A helical minibinder against a Methylomonas DnaJ domain

The starting design was a three-helix minibinder that rested its first and third helices against a DnaJ domain-containing protein from Methylomonas. The structures and binding outcomes here were all computed, not measured.

The target sequence: MHQYKNYYDVLKVTADAPIVVIQAAFKALMQLNHPDHFEGREDESVMIAMQLREAFDVLTNPATREQYDRWLGKESGTPPEANGQQPCLNATSKQAA

The starting binder: PSLYERIKILLKIIRIVIKEKKKKAAEQGGKDPEAIETLKVNEIEKIFNEAKGKRKGEGEISEKLARKLIKRLAKILFELLAIN

A model of the two together, with the target as the first chain:
Amino acid sequence: MHQYKNYYDVLKVTADAPIVVIQAAFKALMQLNHPDHFEGREDESVMIAMQLREAFDVLTNPATREQYDRWLGKESGTPPEANGQQPCLNATSKQAA
Amino acid sequence: PSLYERIKILLKIIRIVIKEKKKKAAEQGGKDPEAIETLKVNEIEKIFNEAKGKRKGEGEISEKLARKLIKRLAKILFELLAIN
């Protein structure tokens, strides 16, 4: 199984985004990824849409969002108060950045 | 993956999504949501299976038909994913 960008990155919103912004981002990204824009590769657009929907479902439910945020802090080995960049040594970190 | 495998993947995913929507609706005492989508998928699956089973080249379907089925299935799945 491949680890993708976190759900906030998938929806192109910040981790403190309110639900209404998450909803708007989901709608916009779904329209941008409509299969009509992917002539010959329509199933690829739908796979992207599935990723968008997964992020949307988790982040628009307060209970699952809280659980996800807690898990996200543990996965990186970063305490919950670590925001953004950091002195992280993981490959997903742009050090100095 | 081949066009044939891409159709099988889409069918499997669509069936899973429809099943989950039916389960959620049943928990809320609602009627079968997506009944129209279910009929559309059934028709497409019938076309796919008939093209596969009736040709002398079992497991073969024309590229044009395969791409048409992928397009239709992708639109169905996209609409299912877009609905709240």

From the binder's first helix, R6 formed a salt bridge with the target's D43, L10 lay against that same aspartate, and I13 met M47 and M50. From the third, I70 touched the target's D43, A74 its E42 and L77 its V46, while K71 and K75 paired with its E39 and D36. The binder's F78 nestled among the target's M30, H34, P35 and A49, and L81 lay against A49, M50 and R53. That arginine also hydrogen-bonded to the binder's backbone at L81 and I83.

The first candidate carried the binder edits A74I/L81F, and its predicted affinity turned out far lower than the starting design's. The complex could not be modelled reliably. Both edits added bulk, one against the target's E42 and one against A49, M50 and R53, so crowding at either site was a plausible cause.

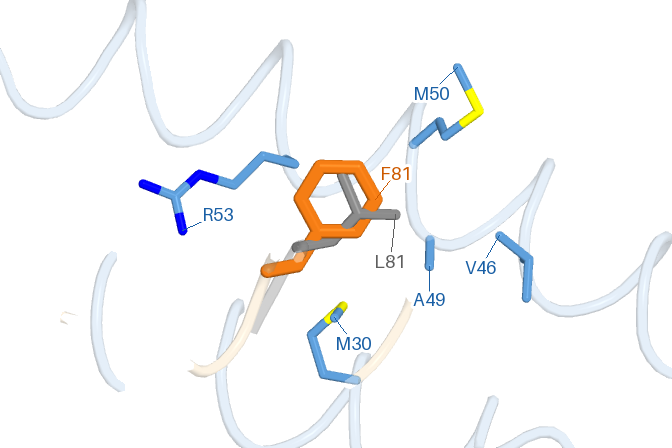
L81F near the target's A49, M50 and R53, laid onto the earlier pose, with the old side chain gray, the new one orange and target residues blue. Dashes in these pictures mark polar contacts in a single prediction; the text follows the consensus of the predictions, so the two can differ.

When I13L/K75E/L77E/F78L was introduced, predicted binding was greatly weakened. No dependable arrangement emerged. K75E set a negative charge where lysine had paired with the target's D36, L77E put another beside its hydrophobic V46, and F78L removed the aromatic ring. Any of these might have hurt.

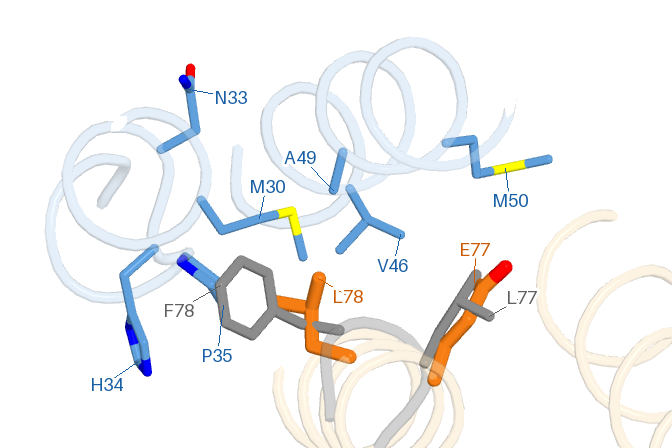
F78L and L77E laid onto the earlier pose, near the target's M30, P35 and V46.

The binder with R6Y/I13L/L77M/L81E was expected to bind far less avidly than the starting design. Its position on the target was uncertain. Tyrosine could not replace arginine's charge at the target's D43, and glutamate, though potentially a partner for R53, probably suited A49 and M50 poorly.

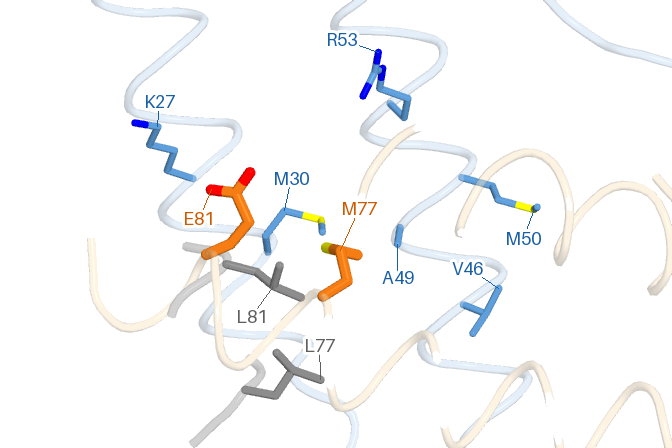
L81E and L77M near the target's V46, A49, M50 and R53.

L10I/I13G left the modelled hold on the target much looser. The binder's I10 kept the contact with the target's D43 and added V46, but G13 no longer reached M47 or M50. Glycine has no side chain to cover methionines and tends to destabilize helices, making it the likelier culprit.

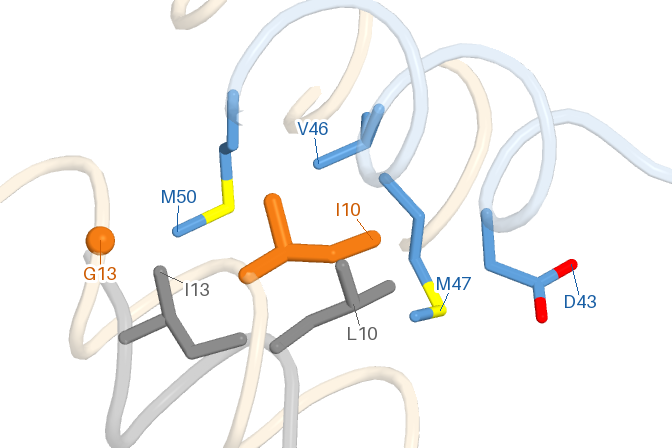
L10I and I13G beside the target's D43, V46, M47 and M50.

Relative to the starting design, R6M/F78L was predicted to bind far worse. The model gave no trustworthy placement. Methionine could not form the salt bridge to the target's D43, and leucine offered less surface to M30, H34, P35 and A49. The two losses could not be separated.

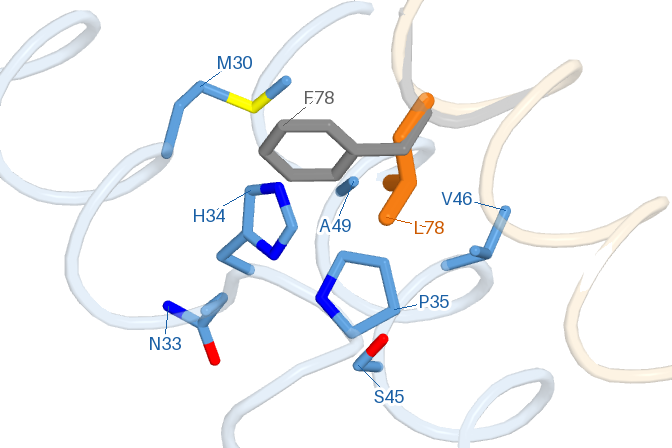
F78L laid onto the earlier pose, among the target's M30, H34, P35 and A49.

Predicted affinity following A74F/K75N turned out far lower. The binder had no well-defined seat. A large ring may not have fitted where alanine's methyl had touched the target's E42, and asparagine lacked the charge and reach that lysine had brought to D36.

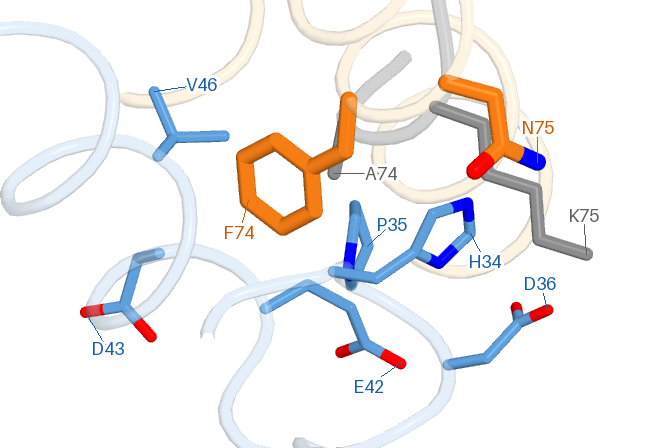
A74F and K75N near the target's D36 and E42.

With E34F/I83S introduced, predicted binding was improved, and this became the best design so far, with both edits carried forward. The binder's loop position 34 made no lasting contact with the target before or after. S83 kept the hydrogen bond to the target's R53, as a backbone interaction can survive a change of side chain. These contacts did not explain the gain.

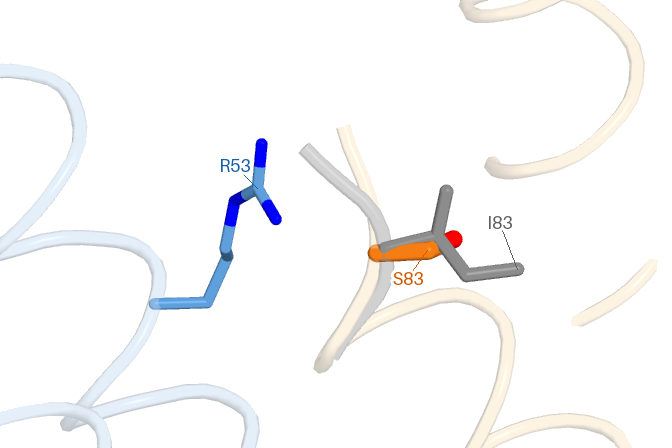
I83S beside the target's R53.

The binder with F78A/L80V was expected to bind far less avidly than the best design so far. No reliable complex was found. The binder's L80 had only grazed the target's R53, whereas F78 had filled the space by M30, H34, P35 and A49, so cutting that ring to a methyl was probably the greater loss.

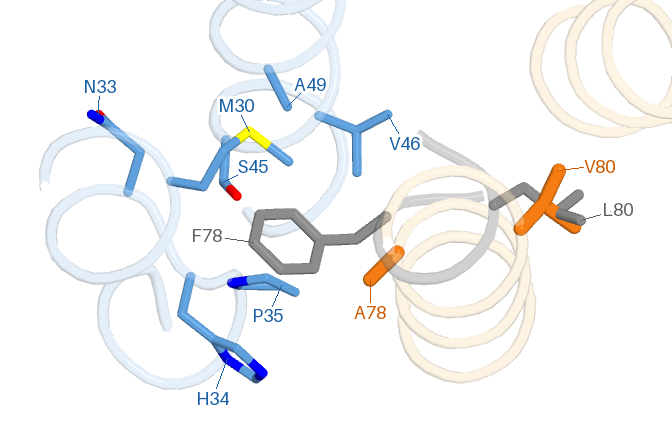
F78A and L80V laid onto the earlier pose, near the target's M30, H34, P35 and A49.

R67N/I70V/K71T/L77N left the computed hold looser than that of the best design so far. N67 lost arginine's hydrogen bond to the backbone of the target's G40, and V70 touched E42 instead of D43. T71 gave up the salt bridge to E39 while hydrogen-bonding to E42, and N77 still lay against V46, now as a polar group on a hydrophobic one. Elsewhere, the binder's L10 and I13 gained the target's V46 and A74 gained P35, but I13 lost M47 and F78 lost A49. The new contacts apparently did not repay the losses.

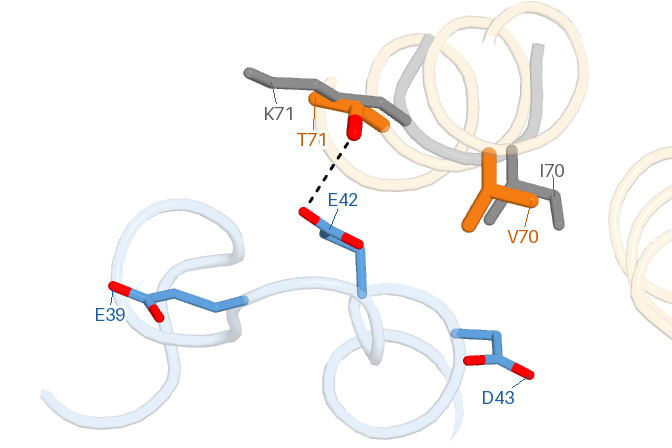
K71T and I70V near the target's E39, E42 and D43.

Against the best design so far, R6I/K71E/A74T/F78I was predicted to bind far worse. Its placement was unresolved. The edits removed the positive partners of the target's D43 and E39, added an acid among those acids, enlarged the binder's position 74 and took away its ring at 78.

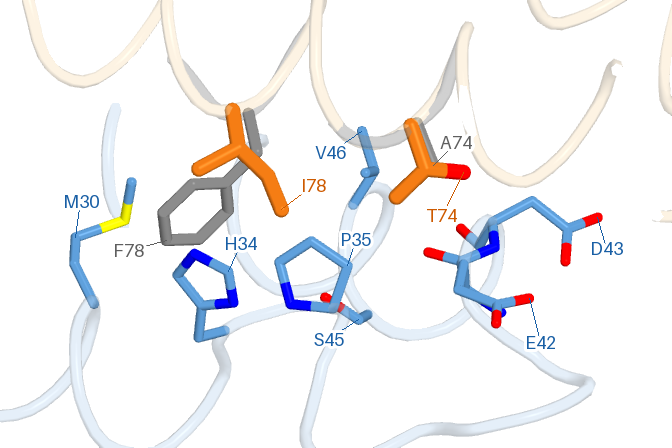
F78I and A74T laid onto the earlier pose, near the target's P35, E42 and V46.

Computed affinity following I13L/R67M/K71D/A74R turned out far lower. R74 did form salt bridges with the target's E42 and D43, and touched V46. But M67 and D71 lost their contacts with the target, L13 kept only M50, and the binder's L10 and I70 came away from D43. The long arginine may have propped the helices off the surface, while aspartate probably suited the acidic patch poorly.

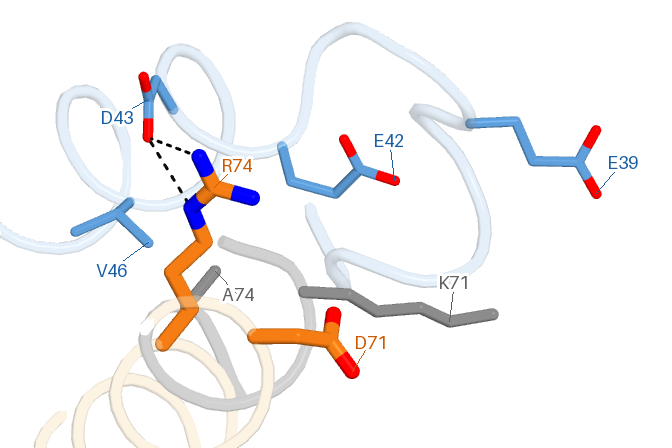
A74R and K71D near the target's E39, E42, D43 and V46.

When L10Q/K75Q/L81Y/A82T was introduced, predicted binding was sharply weakened. The model gave no settled complex. The glutamines replaced a leucine beside the target's D43 and the lysine that had paired with D36. Tyrosine may have crowded A49, M50 and R53, and threonine added bulk where alanine had just brushed F26, M30 and R53.

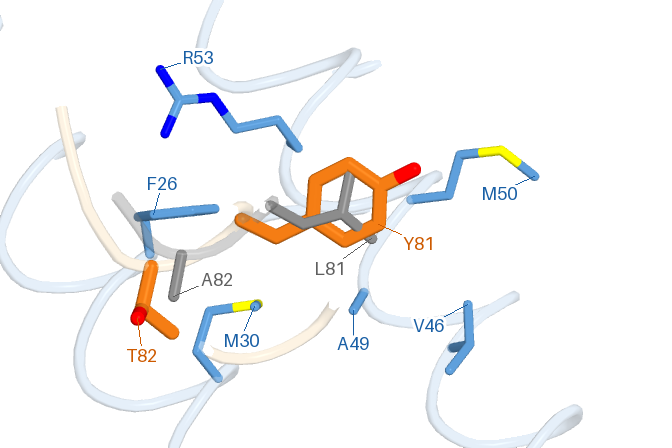
L81Y and A82T near the target's F26, M30, M50 and R53.

The binder with A51S/R67K was expected to bind about as avidly as the best design so far, and was not kept. Position 51, on the binder's second helix, had no persistent target contact either way. K67 lost the hydrogen bond to the target's G40, suggesting that this bond mattered little.

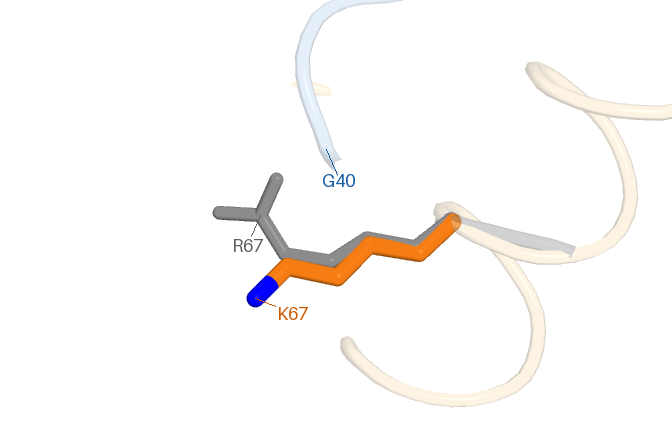
R67K near the target's G40.

A74M/F78Y/A82V/N84D left the predicted hold far looser. No convincing arrangement appeared. Tyrosine kept the ring but added a hydroxyl by the target's M30 and P35, while methionine and valine enlarged two alanines facing the target. Crowding was plausible, though tyrosine alone could not be blamed.

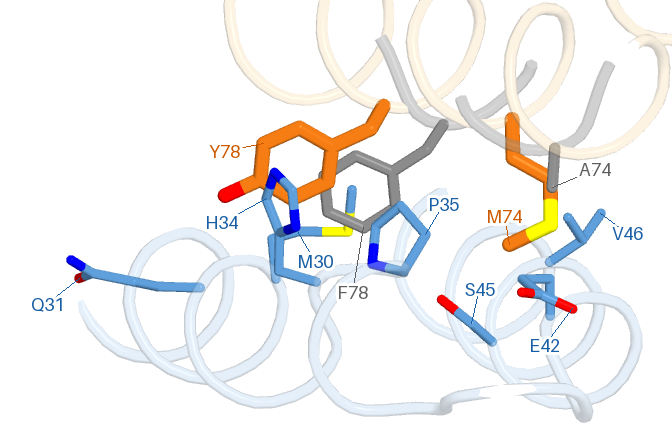
F78Y and A74M near the target's M30, H34, P35 and E42.

Relative to the best design so far, L3Y/I14L/P33A/K40R was predicted to bind better, and it took over with all four edits retained. They lay in the binder's first helix, the following loop and the second helix, and none made a sustained target contact before or after. An effect on the binder's own fold was possible, but the contacts offered no explanation.

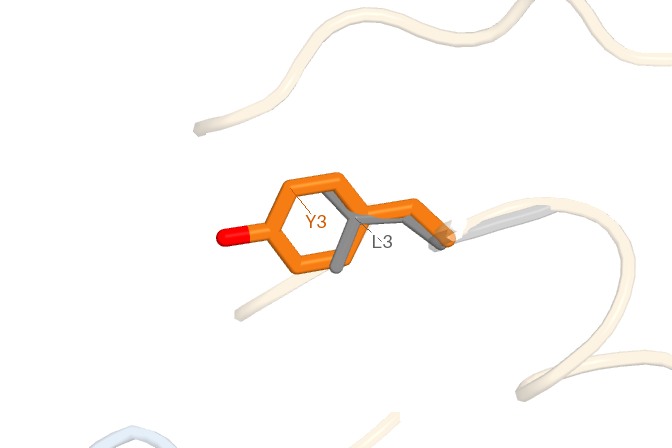
L3Y, with no target residue close enough to be drawn.

Predicted affinity following I13L/K19A turned out essentially unchanged, and the edits were not adopted. L13 covered the target's M47 and M50 as isoleucine had, the binder's position 19 stayed clear of the target, and F78 gained a contact with the target's N33. Leucine therefore seemed acceptable at 13, pointing to the other edits in earlier candidates that contained it.

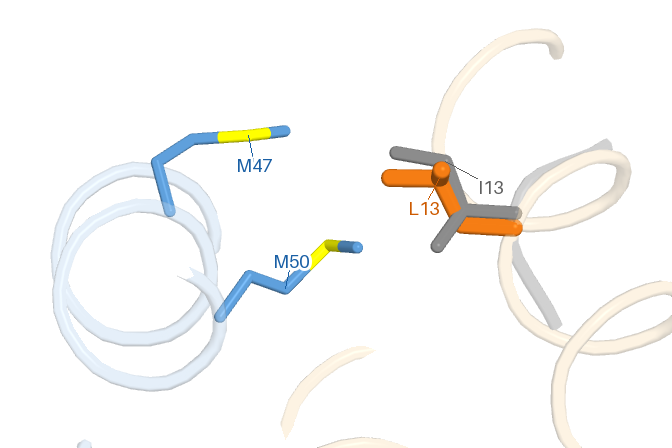
I13L against the target's M47 and M50.

With K46Y/G59S/A74I/F78I introduced, predicted binding was severely weakened. The complex was too uncertain to read. The binder's K46 and G59 had been out of contact, so suspicion fell on the branched side chain facing the target's E42 and the missing ring beside M30 and P35.

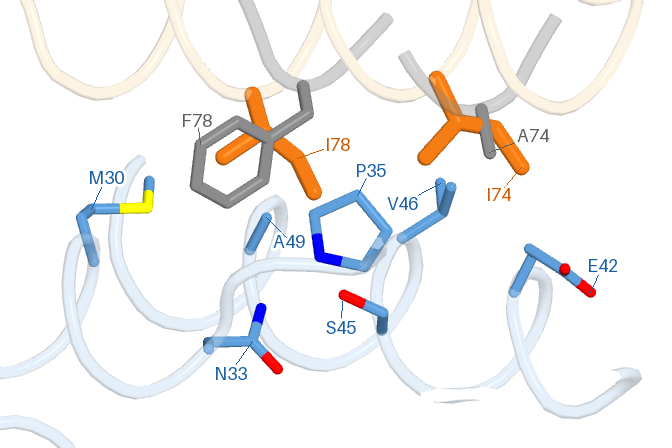
F78I and A74I near the target's M30, P35, E42 and V46.

The binder with K71R/A74Q/F78L/N84L was expected to bind far less avidly than the best design so far. It found no reliable position. Arginine preserved the charge facing the target's E39, and the binder's N84 had scarcely met R53, leaving the larger residue at 74 and the smaller one at 78 as likelier causes.

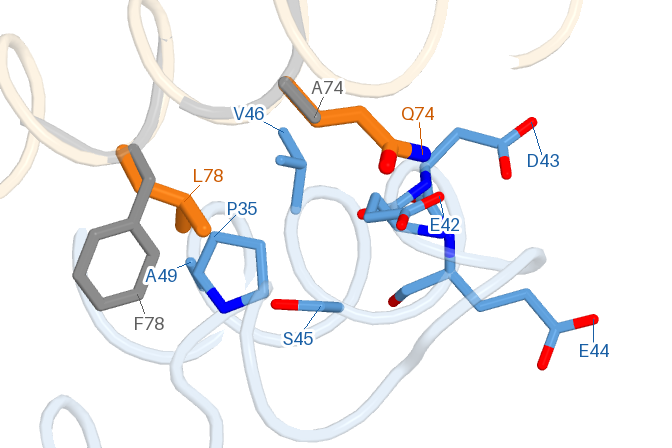
F78L and A74Q laid onto the earlier pose, near the target's P35, E42, V46 and A49.

R6K/L77F/A82E/N84D left the modelled hold much looser than that of the best design so far. K6 kept the salt bridge to the target's D43 but lost a hydrogen bond that R6 had by then made to the backbone of G40. F77 reached M50 as well as V46, E82 touched M30, and D84 paired with R53. The binder's L10 moved from the target's D43 to V46, A74 gained P35, F78 gained N33, and I13 lost M47. The larger ring may have shifted the helices, but the contacts did not clearly account for so large a predicted drop.

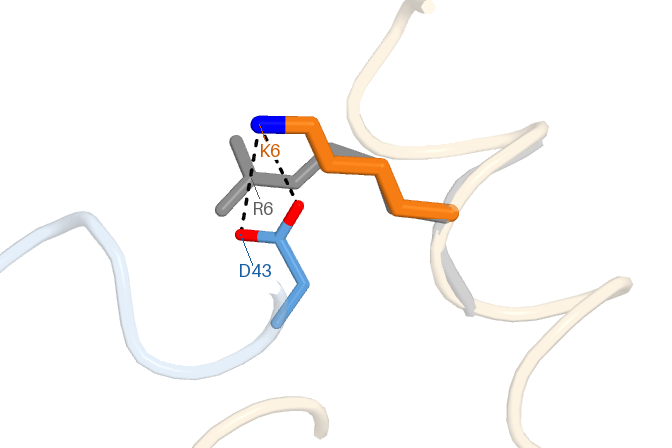
R6K beside the target's D43, with the old binder laid onto the new pose.

The best design overall combined L3Y/I14L/P33A/E34F/K40R/I83S. It was predicted to bind better than the start, with a confidently modelled interface that preserved most of the original contacts. The salt bridge from the binder's K75 to the target's D36 was no longer evident, and the binder's K21 sat near the like-charged R53 of the target.

Its sequence: PSYYERIKILLKILRIVIKEKKKKAAEQGGKDAFAIETLRVNEIEKIFNEAKGKRKGEGEISEKLARKLIKRLAKILFELLASN

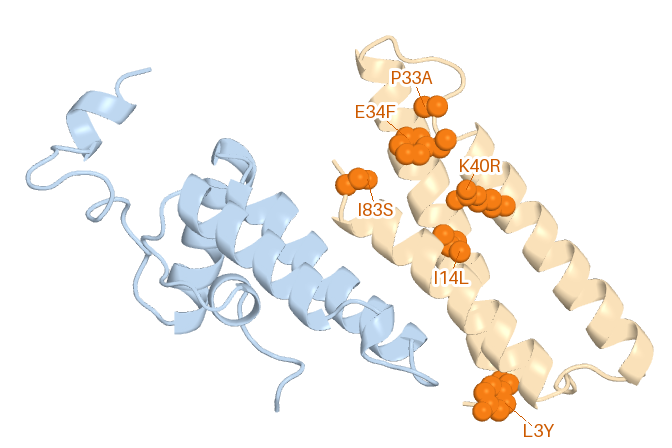
The whole final complex, with the target pale blue, the binder pale orange and the side chains that differ from the start as orange spheres.

Since edits always came in groups, the lessons for single positions remained inferences. The predictions favored phenylalanine at binder position 78, against the target's M30, H34, P35 and A49, and a small alanine at 74, against E42; every candidate that changed either was predicted to bind far worse. They favored aliphatic side chains over the target's hydrophobic stretch from V46 to M50: leucine at 77 and 81, and isoleucine or leucine at 13. For the target's acidic patch, they favored arginine at 6 and lysine at 71, facing D43 and E39, with L10 and I70 alongside. The target's R53 was met by the binder's backbone at 81 and 83.

The predictions argued against added bulk at 74, 77 or 81, glycine at 13, and acids facing the target's acids or its hydrophobic patch. Extra salt bridges did not rescue candidates that lost other contacts. Both predicted gains came with the central side chains left in place and the edits made around them.